Biochemist: The target is a DUF3168 domain-containing protein.

Target sequence: MSFETTAQQIVYYALNGNLSAPVYDDVAVLPDGQPMSGFPYVVIGNDTHRPFDTDDTVGSSSTVTIHVWSKYPGFKECKSIMGEIYDLLNRASLTKAGFNVVDCLWEYSDTSTDPDGETRHGVTRYRLTIQET

Starting binder: SPLMLEYALQMRAAVEAGDSERFVEYTERFLAAERELNGEPEDPEEDLRFAEMRAQPPVERSMPYVRSLLRRAQ

Folding the sequences together gives this model.
Amino acid sequence: MSFETTAQQIVYYALNGNLSAPVYDDVAVLPDGQPMSGFPYVVIGNDTHRPFDTDDTVGSSSTVTIHVWSKYPGFKECKSIMGEIYDLLNRASLTKAGFNVVDCLWEYSDTSTDPDGETRHGVTRYRLTIQET
Amino acid sequence: SPLMLEYALQMRAAVEAGDSERFVEYTERFLAAERELNGEPEDPEEDLRFAEMRAQPPVERSMPYVRSLLRRAQ
Repeated sequence: MSFETTAQQIVYYALNGNLSAPVYDDVAVLPDGQPMSGFPYVVIGNDTHRPFDTDDTVGSSSTVTIHVWSKYPGFKECKSIMGEIYDLLNRASLTKAGFNVVDCLWEYSDTSTDPDGETRHGVTRYRLTIQET
Repeated sequence: SPLMLEYALQMRAAVEAGDSERFVEYTERFLAAERELNGEPEDPEEDLRFAEMRAQPPVERSMPYVRSLLRRAQ
């Protein structure tokens, strides 16, 4: 099984249908700052992967970056959705057939306002430790 | 805070009943209690604005927000 897609899939299935905003995992087709469903929305973005092998197992230390966009004035909506993500992912018991998900840990969060002065952008990153079973 | 837990439970009940007016009322109370706990100034206009945003139809979309609040209030 490929570790390149596994971490993103784990995160997507943990979040999709479980947030106060729609979640997109196929980001290649989103409109230029104009999502079909409007605001707010969540996108599962870039991931990184490093080997995490033991003597007996093949594993990965992967990061998944998650983006939140909101038009609510100020950061309260953006931060509330990032909090929902945290409550679903941080130290959560996550599953994927063929893998043991050892950890999912929050690493980083930040918020900013886009150049239009209106759109709020939240970024949060999680590190997953995954072993092939 | 026992009060924040009570308000989040009322928010949950409001979502389950589809009762947007009740949801707004208890969300405002939750936010006011949170500001007081954190030592932040009162801002009832912001609390109402946020509560109304979360109650936008369908109010059921805010159930994940309520569940998050329940985890933190316990």

All structures and binding effects here are computed, not measured.

Does Phe50Trp in the binder make its association with the target less stable?

Structural biologist: No, predicted stability is about the same. Phe50, in helix 3, rests against the target's Tyr72, Lys76 and Glu77. The larger tryptophan also reaches Ser80 and makes a backbone hydrogen bond with Tyr72. Binder Arg35 no longer sits near the like-charged Lys76, but binder Met53 loses touch with Glu77, so the effects may cancel. The starting design remains the template, the best so far and the basis for the next candidate.

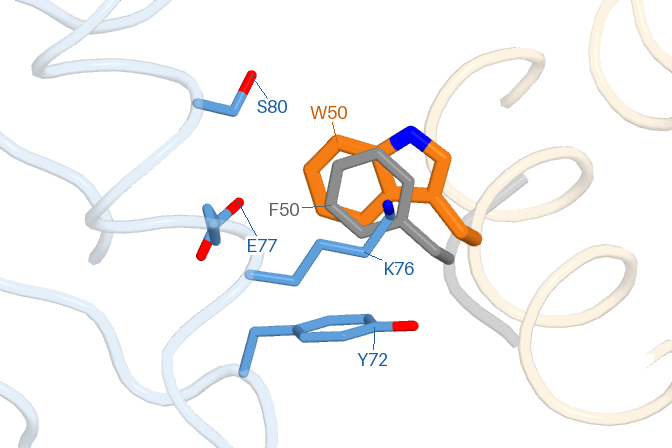
Phe50Trp beside target Tyr72, Lys76, Glu77 and Ser80, with the old side chain gray, the new one orange and target residues blue. The close-ups each come from a single predicted structure, whose polar contacts are dashed; a bond that most other predictions lack is treated as absent in the text.

Biochemist: Can Arg49Ile be regarded as beneficial for engaging the target?

Structural biologist: No, it is predicted to be highly detrimental. Arg49 in helix 3 lies against target Tyr72, and with isoleucine there is no reliable bound arrangement. A short, branched side chain may be unable to cover the ring as arginine does.

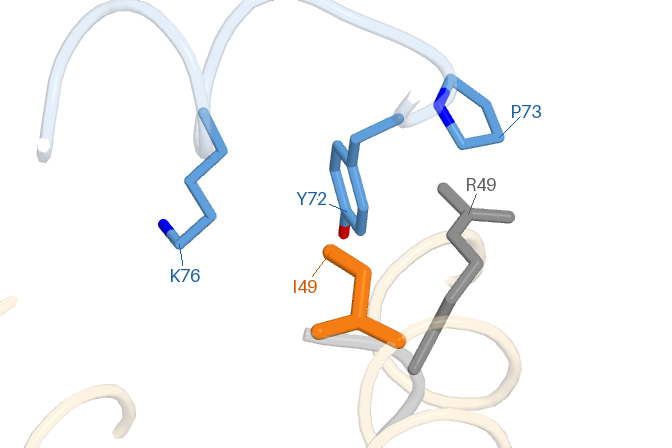
Arg49Ile overlaid on the template's pose, near target Tyr72, Pro73 and Lys76.

Biochemist: Does the binder bind better with Pro64Gly + Tyr65Ile + Arg72Lys?

Structural biologist: No, predicted binding is far worse. In helix 4, Pro64 touches target Asn18 and Leu19, Tyr65 meets target Ser80 and has a backbone hydrogen bond with Ser20, and Arg72 forms a salt bridge with target Asp87. The candidate cannot be placed with confidence, and no single change can be blamed.

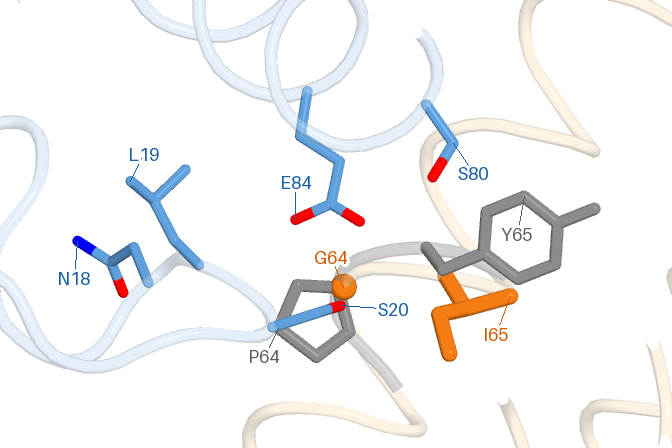
Pro64Gly and Tyr65Ile overlaid on the template's pose, near target Asn18, Leu19, Ser20 and Ser80.

Biochemist: What would you expect from Glu46Met + Arg49Glu + Pro64Arg?

Structural biologist: Expect much weaker binding, with no dependable pose. Methionine cannot reproduce Glu46's hydrogen bond to target Tyr72, position 49 reverses its charge beside that ring, and a long arginine replaces the compact proline against target Asn18 and Leu19. Any of these could contribute.

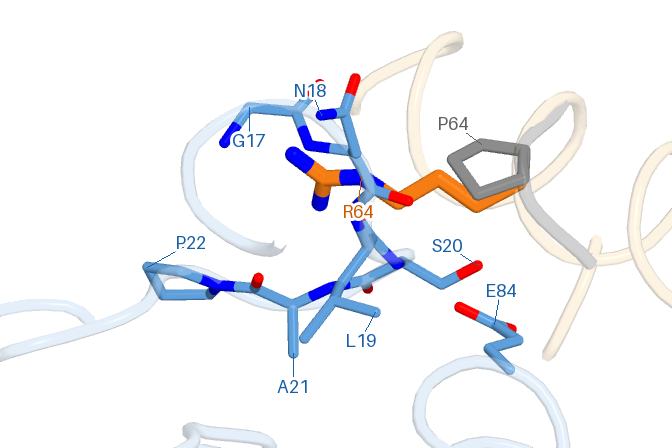
Pro64Arg overlaid on the template's pose, near target Asn18, Leu19 and Ser20.

Biochemist: How would binding shift if the binder took on Tyr65Gly?

Structural biologist: It is predicted to weaken sharply, leaving the binder's placement uncertain. Glycine removes the ring that meets target Ser80, and its flexibility may unsettle helix 4 and the backbone hydrogen bond with target Ser20.

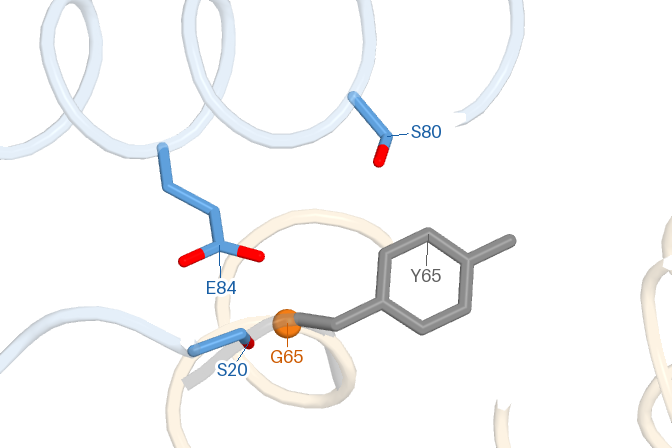
Tyr65Gly overlaid on the template's pose, near target Ser20, Ser80 and Glu84.

Biochemist: Should I expect Glu46Val + Arg54His + Ser68Asn to boost binding?

Structural biologist: No, expect a steep decline. Each original residue hydrogen-bonds to the target: Glu46 to Tyr72, Arg54 to Ser20 and Ser68 to Asp87. Valine has no polar group, and the other replacements differ in reach, but without a trustworthy complex their roles stay unclear.

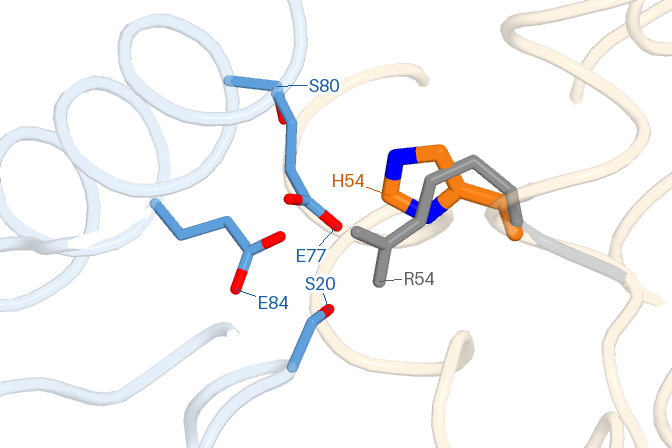
Arg54His overlaid on the template's pose, near target Ser20 and Glu77.

Biochemist: Does Ser68Ala make the association less stable?

Structural biologist: Yes, far less stable in the prediction, with no convincing bound structure. Ser68, in helix 4, nestles against target Glu84 and hydrogen-bonds to Asp87. Alanine suits a helix but lacks the hydroxyl, which suggests that this small polar contact matters.

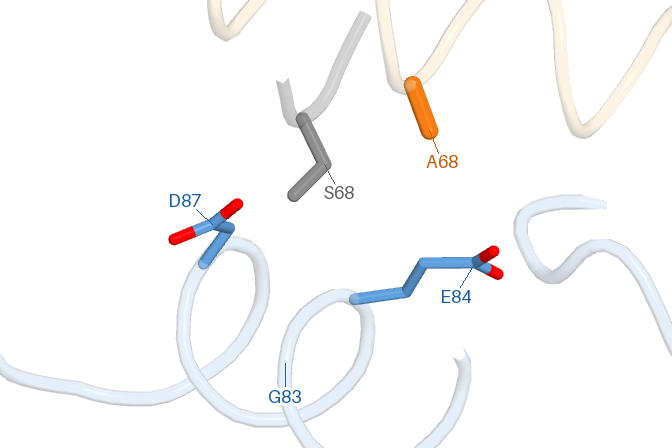
Ser68Ala beside target Gly83, Glu84 and Asp87.

Biochemist: Can Arg61Ile be considered beneficial?

Structural biologist: No, the computed effect is severely detrimental. Arg61 in helix 4 has a backbone hydrogen bond with target Ser20. Isoleucine branches close to the backbone and might disturb the local geometry, though the candidate's pose is too uncertain to tell.

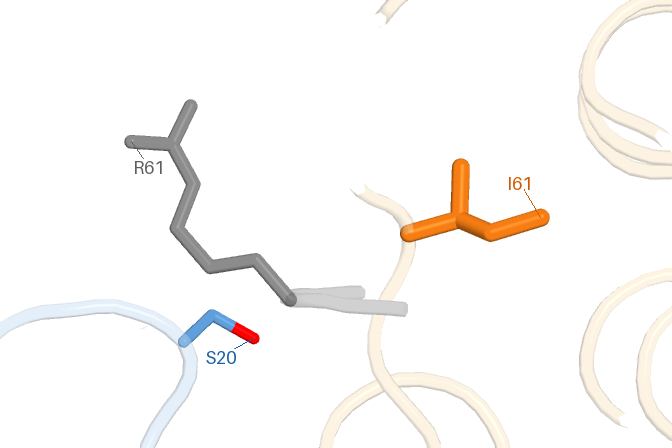
Arg61Ile overlaid on the template's pose, near target Ser20.

Biochemist: Is binding better with Phe50Asn + Ser62Gln + Ser68Asn?

Structural biologist: No, it is modelled as much worse, and no clear binding mode emerges. The binder gives up its ring against target Tyr72, Lys76 and Glu77, along with the hydroxyl bonded to target Asp87. Ser62 only grazes target Ser20, so it seems a less likely cause, but the changes are not separated.

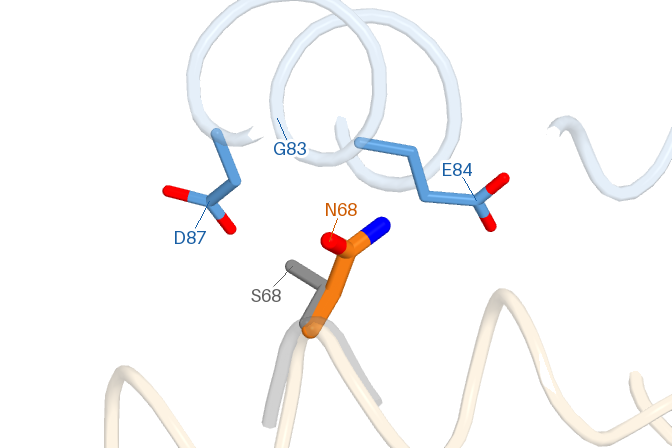
Ser68Asn overlaid on the template's pose, near target Gly83, Glu84 and Asp87.

Biochemist: What would you expect if Met53His were applied?

Structural biologist: Expect stronger binding, probably. Histidine keeps methionine's packing from helix 3 against target Tyr72 and Glu77, and adds a hydrogen bond to Glu77. Its ring can donate a hydrogen bond to a carboxylate, which methionine's side chain cannot, and that plausibly explains the gain. This candidate becomes the template.

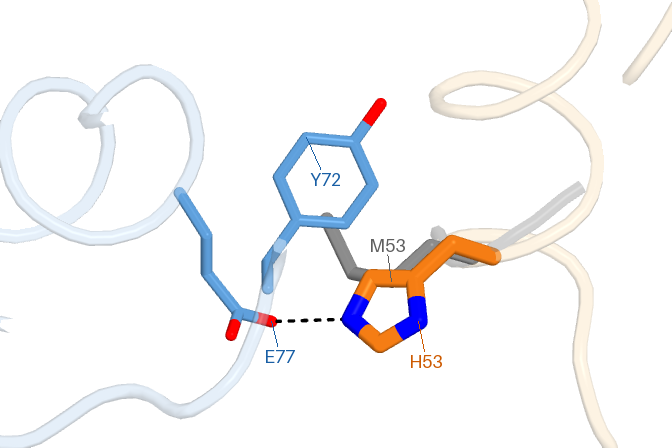
Met53His beside target Tyr72 and Glu77.

Biochemist: How would binding shift if this template took on Phe50Trp?

Structural biologist: It is predicted to strengthen. Phe50 here already has the backbone hydrogen bond with target Tyr72 and lies against Tyr72, Lys76 and Glu77. Tryptophan keeps all that and extends to Ser80. With Met53, the same change costs position 53 its Glu77 contact, whereas His53 holds on, which may be why the larger ring now helps. Trp50 joins the template.

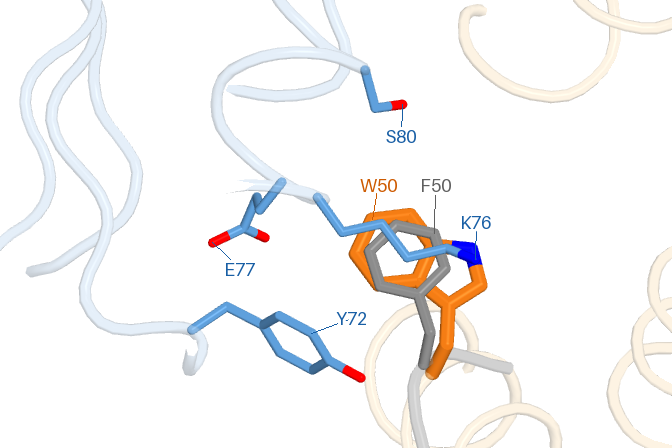
Phe50Trp beside target Tyr72, Lys76, Glu77 and Ser80.

Biochemist: Should I expect a boost from Pro2Ala + Glu28Val + Arg54Lys?

Structural biologist: Yes, a boost is predicted. Positions 2 and 28, in helices 1 and 2, make no consistent contact with the target before or after. Arg54 in this template forms a salt bridge with target Glu77, while lysine merely brushes target Ser20. The contacts do not explain the gain, and no change can be credited alone. All three are carried forward.

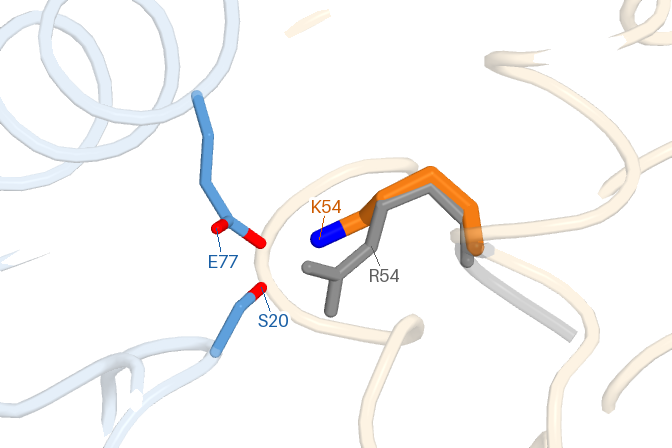
Arg54Lys beside target Ser20 and Glu77.

Biochemist: Does Pro64Ile destabilize the association?

Structural biologist: Yes, the modelled association is less stable. Isoleucine covers target Asn18, Leu19 and Ser20 as proline does, but other helix 4 contacts disappear: Tyr65's backbone hydrogen bond with Ser20, Ser68's hydrogen bond to target Asp87, and Arg71's packing against Asp87. The bulkier residue may shift how the helix sits. The template keeps proline.

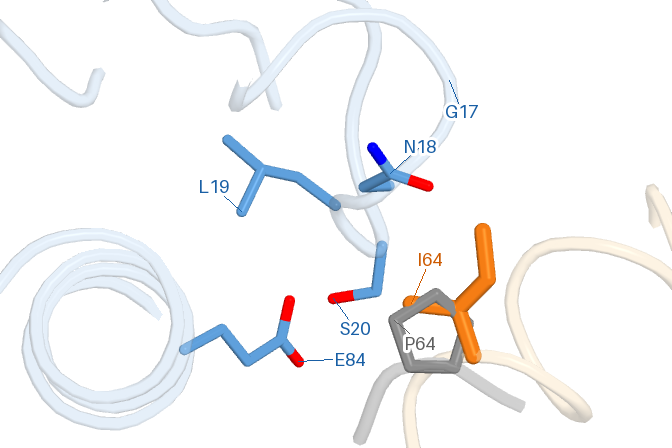
Pro64Ile beside target Asn18, Leu19 and Ser20.

Biochemist: Can Arg61Gln be regarded as helpful for engagement?

Structural biologist: No, it is predicted to be detrimental. Arg61 now only skims target Ser20, as does glutamine, so direct contacts do not account for the decline. Losing positive charge near a partly acidic surface is one possibility. Arginine stays.

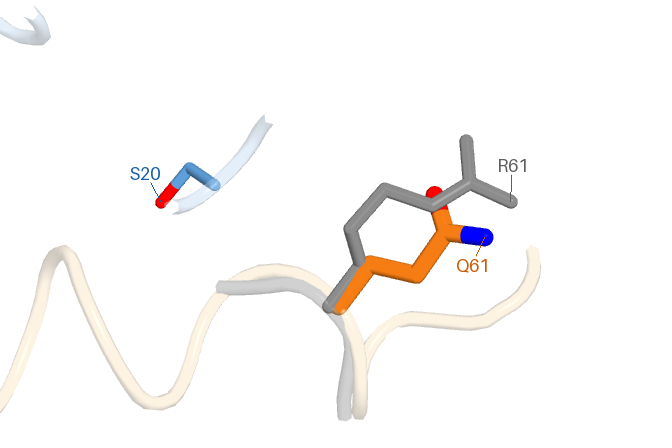
Arg61Gln beside target Ser20.

Biochemist: Does the binder hold the target better with Leu31Glu?

Structural biologist: No, computed binding is about the same. Leu31 in helix 2 hardly reaches target Lys76, while glutamate forms a salt bridge with it. The attraction may only repay the cost of drawing both charges away from water. The change is not kept.

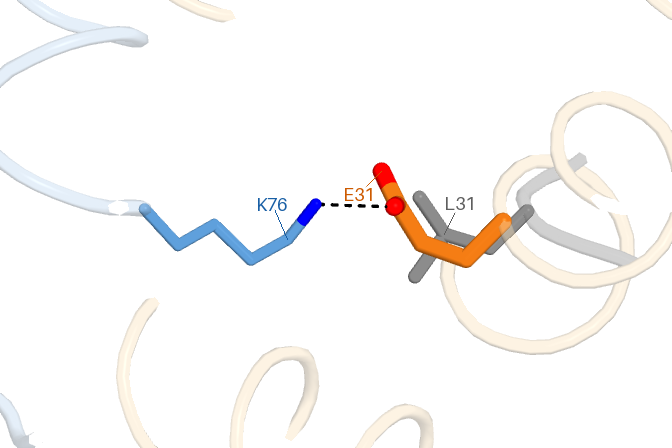
Leu31Glu beside target Lys76.

Biochemist: What would you expect with Glu42Asp + Trp50Phe + Pro58Asp?

Structural biologist: Expect much weaker binding. Loop positions 42 and 58 have no lasting target contact in either form. Phenylalanine gives up target Ser80, and binder Tyr65 loses its backbone hydrogen bond with target Ser20, although binder Leu31 now meets Lys76 and binder Lys54 bonds to Ser20. The smaller ring probably contributes, but the loop changes may too. The template stands.

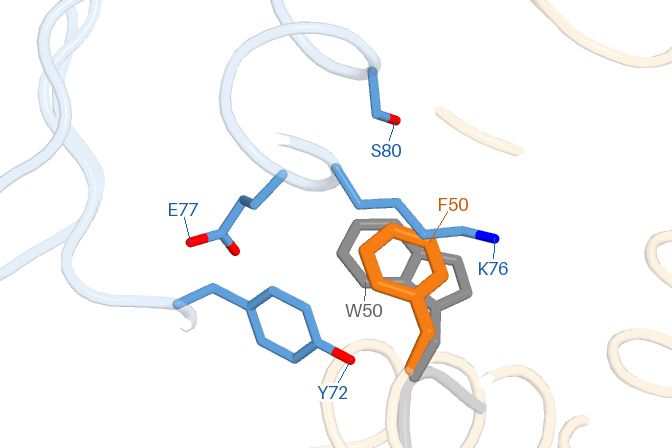
Trp50Phe beside target Tyr72, Lys76, Glu77 and Ser80.

Biochemist: How would binding shift with Tyr65Arg?

Structural biologist: It is predicted to weaken greatly, with no well-defined complex. Tyr65's only steady contact in this template is the backbone hydrogen bond with target Ser20. Since glycine also fares badly, the aromatic ring may help seat helix 4 in a way that neither replacement can.

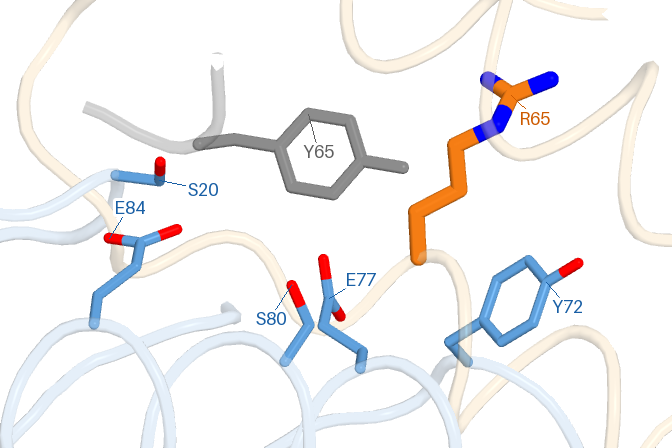
Tyr65Arg overlaid on the template's pose, near target Ser20, Glu77, Ser80 and Glu84.

Biochemist: Should I expect Leu31Ile to boost binding?

Structural biologist: No, expect essentially no change. Both hydrophobic side chains make only glancing contact with target Lys76, consistent with a tolerant position at the rim. Leucine stays.

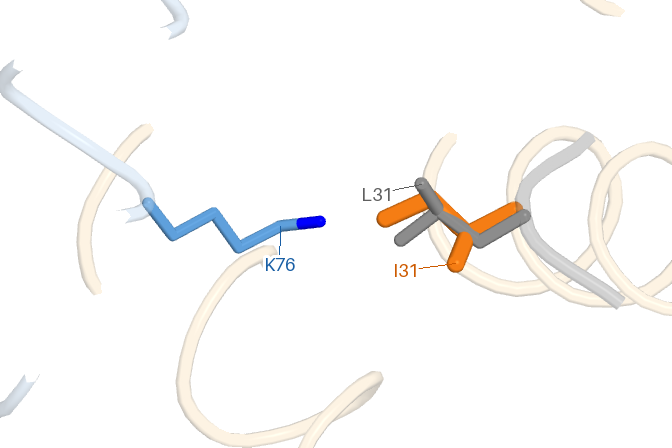
Leu31Ile beside target Lys76.

Biochemist: Which design is best overall?

Structural biologist: The one carrying Pro2Ala + Glu28Val + Phe50Trp + Met53His + Arg54Lys. It is predicted to bind far better than the start, and its interface is modelled with confidence.

Final sequence: SALMLEYALQMRAAVEAGDSERFVEYTVRFLAAERELNGEPEDPEEDLRWAEHKAQPPVERSMPYVRSLLRRAQ

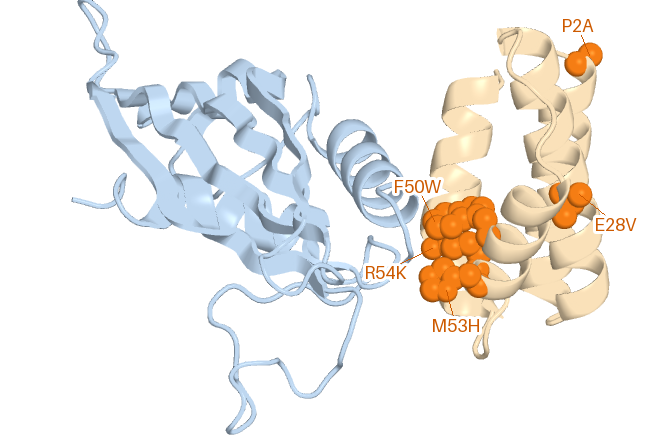
The final complex, with the target pale blue, the binder pale orange and side chains that differ from the start as orange spheres.

Biochemist: What does this target want from a binder?

Structural biologist: The predictions favor an interface carried by helices 3 and 4. On helix 3, Glu46 hydrogen-bonds to target Tyr72 while the long Arg49 lies against it. Position 53 favors histidine, which both packs and bonds to target Glu77. Alongside it, position 50 favors the large tryptophan ring, spanning target Tyr72, Lys76, Glu77 and Ser80.

On helix 4, they favor compact Pro64 and aromatic Tyr65 at the target's Asn18 to Ser20 loop, with arginine retained at 61. Ser68 offers a small hydroxyl to target Asp87, and the positive Arg71 and Arg72 form salt bridges with that same acid.

They argue against isoleucine at 49, 61 or 64, and against losing the ring at 65 or the hydroxyl at 68. An extra salt bridge from position 31 brings no predicted gain.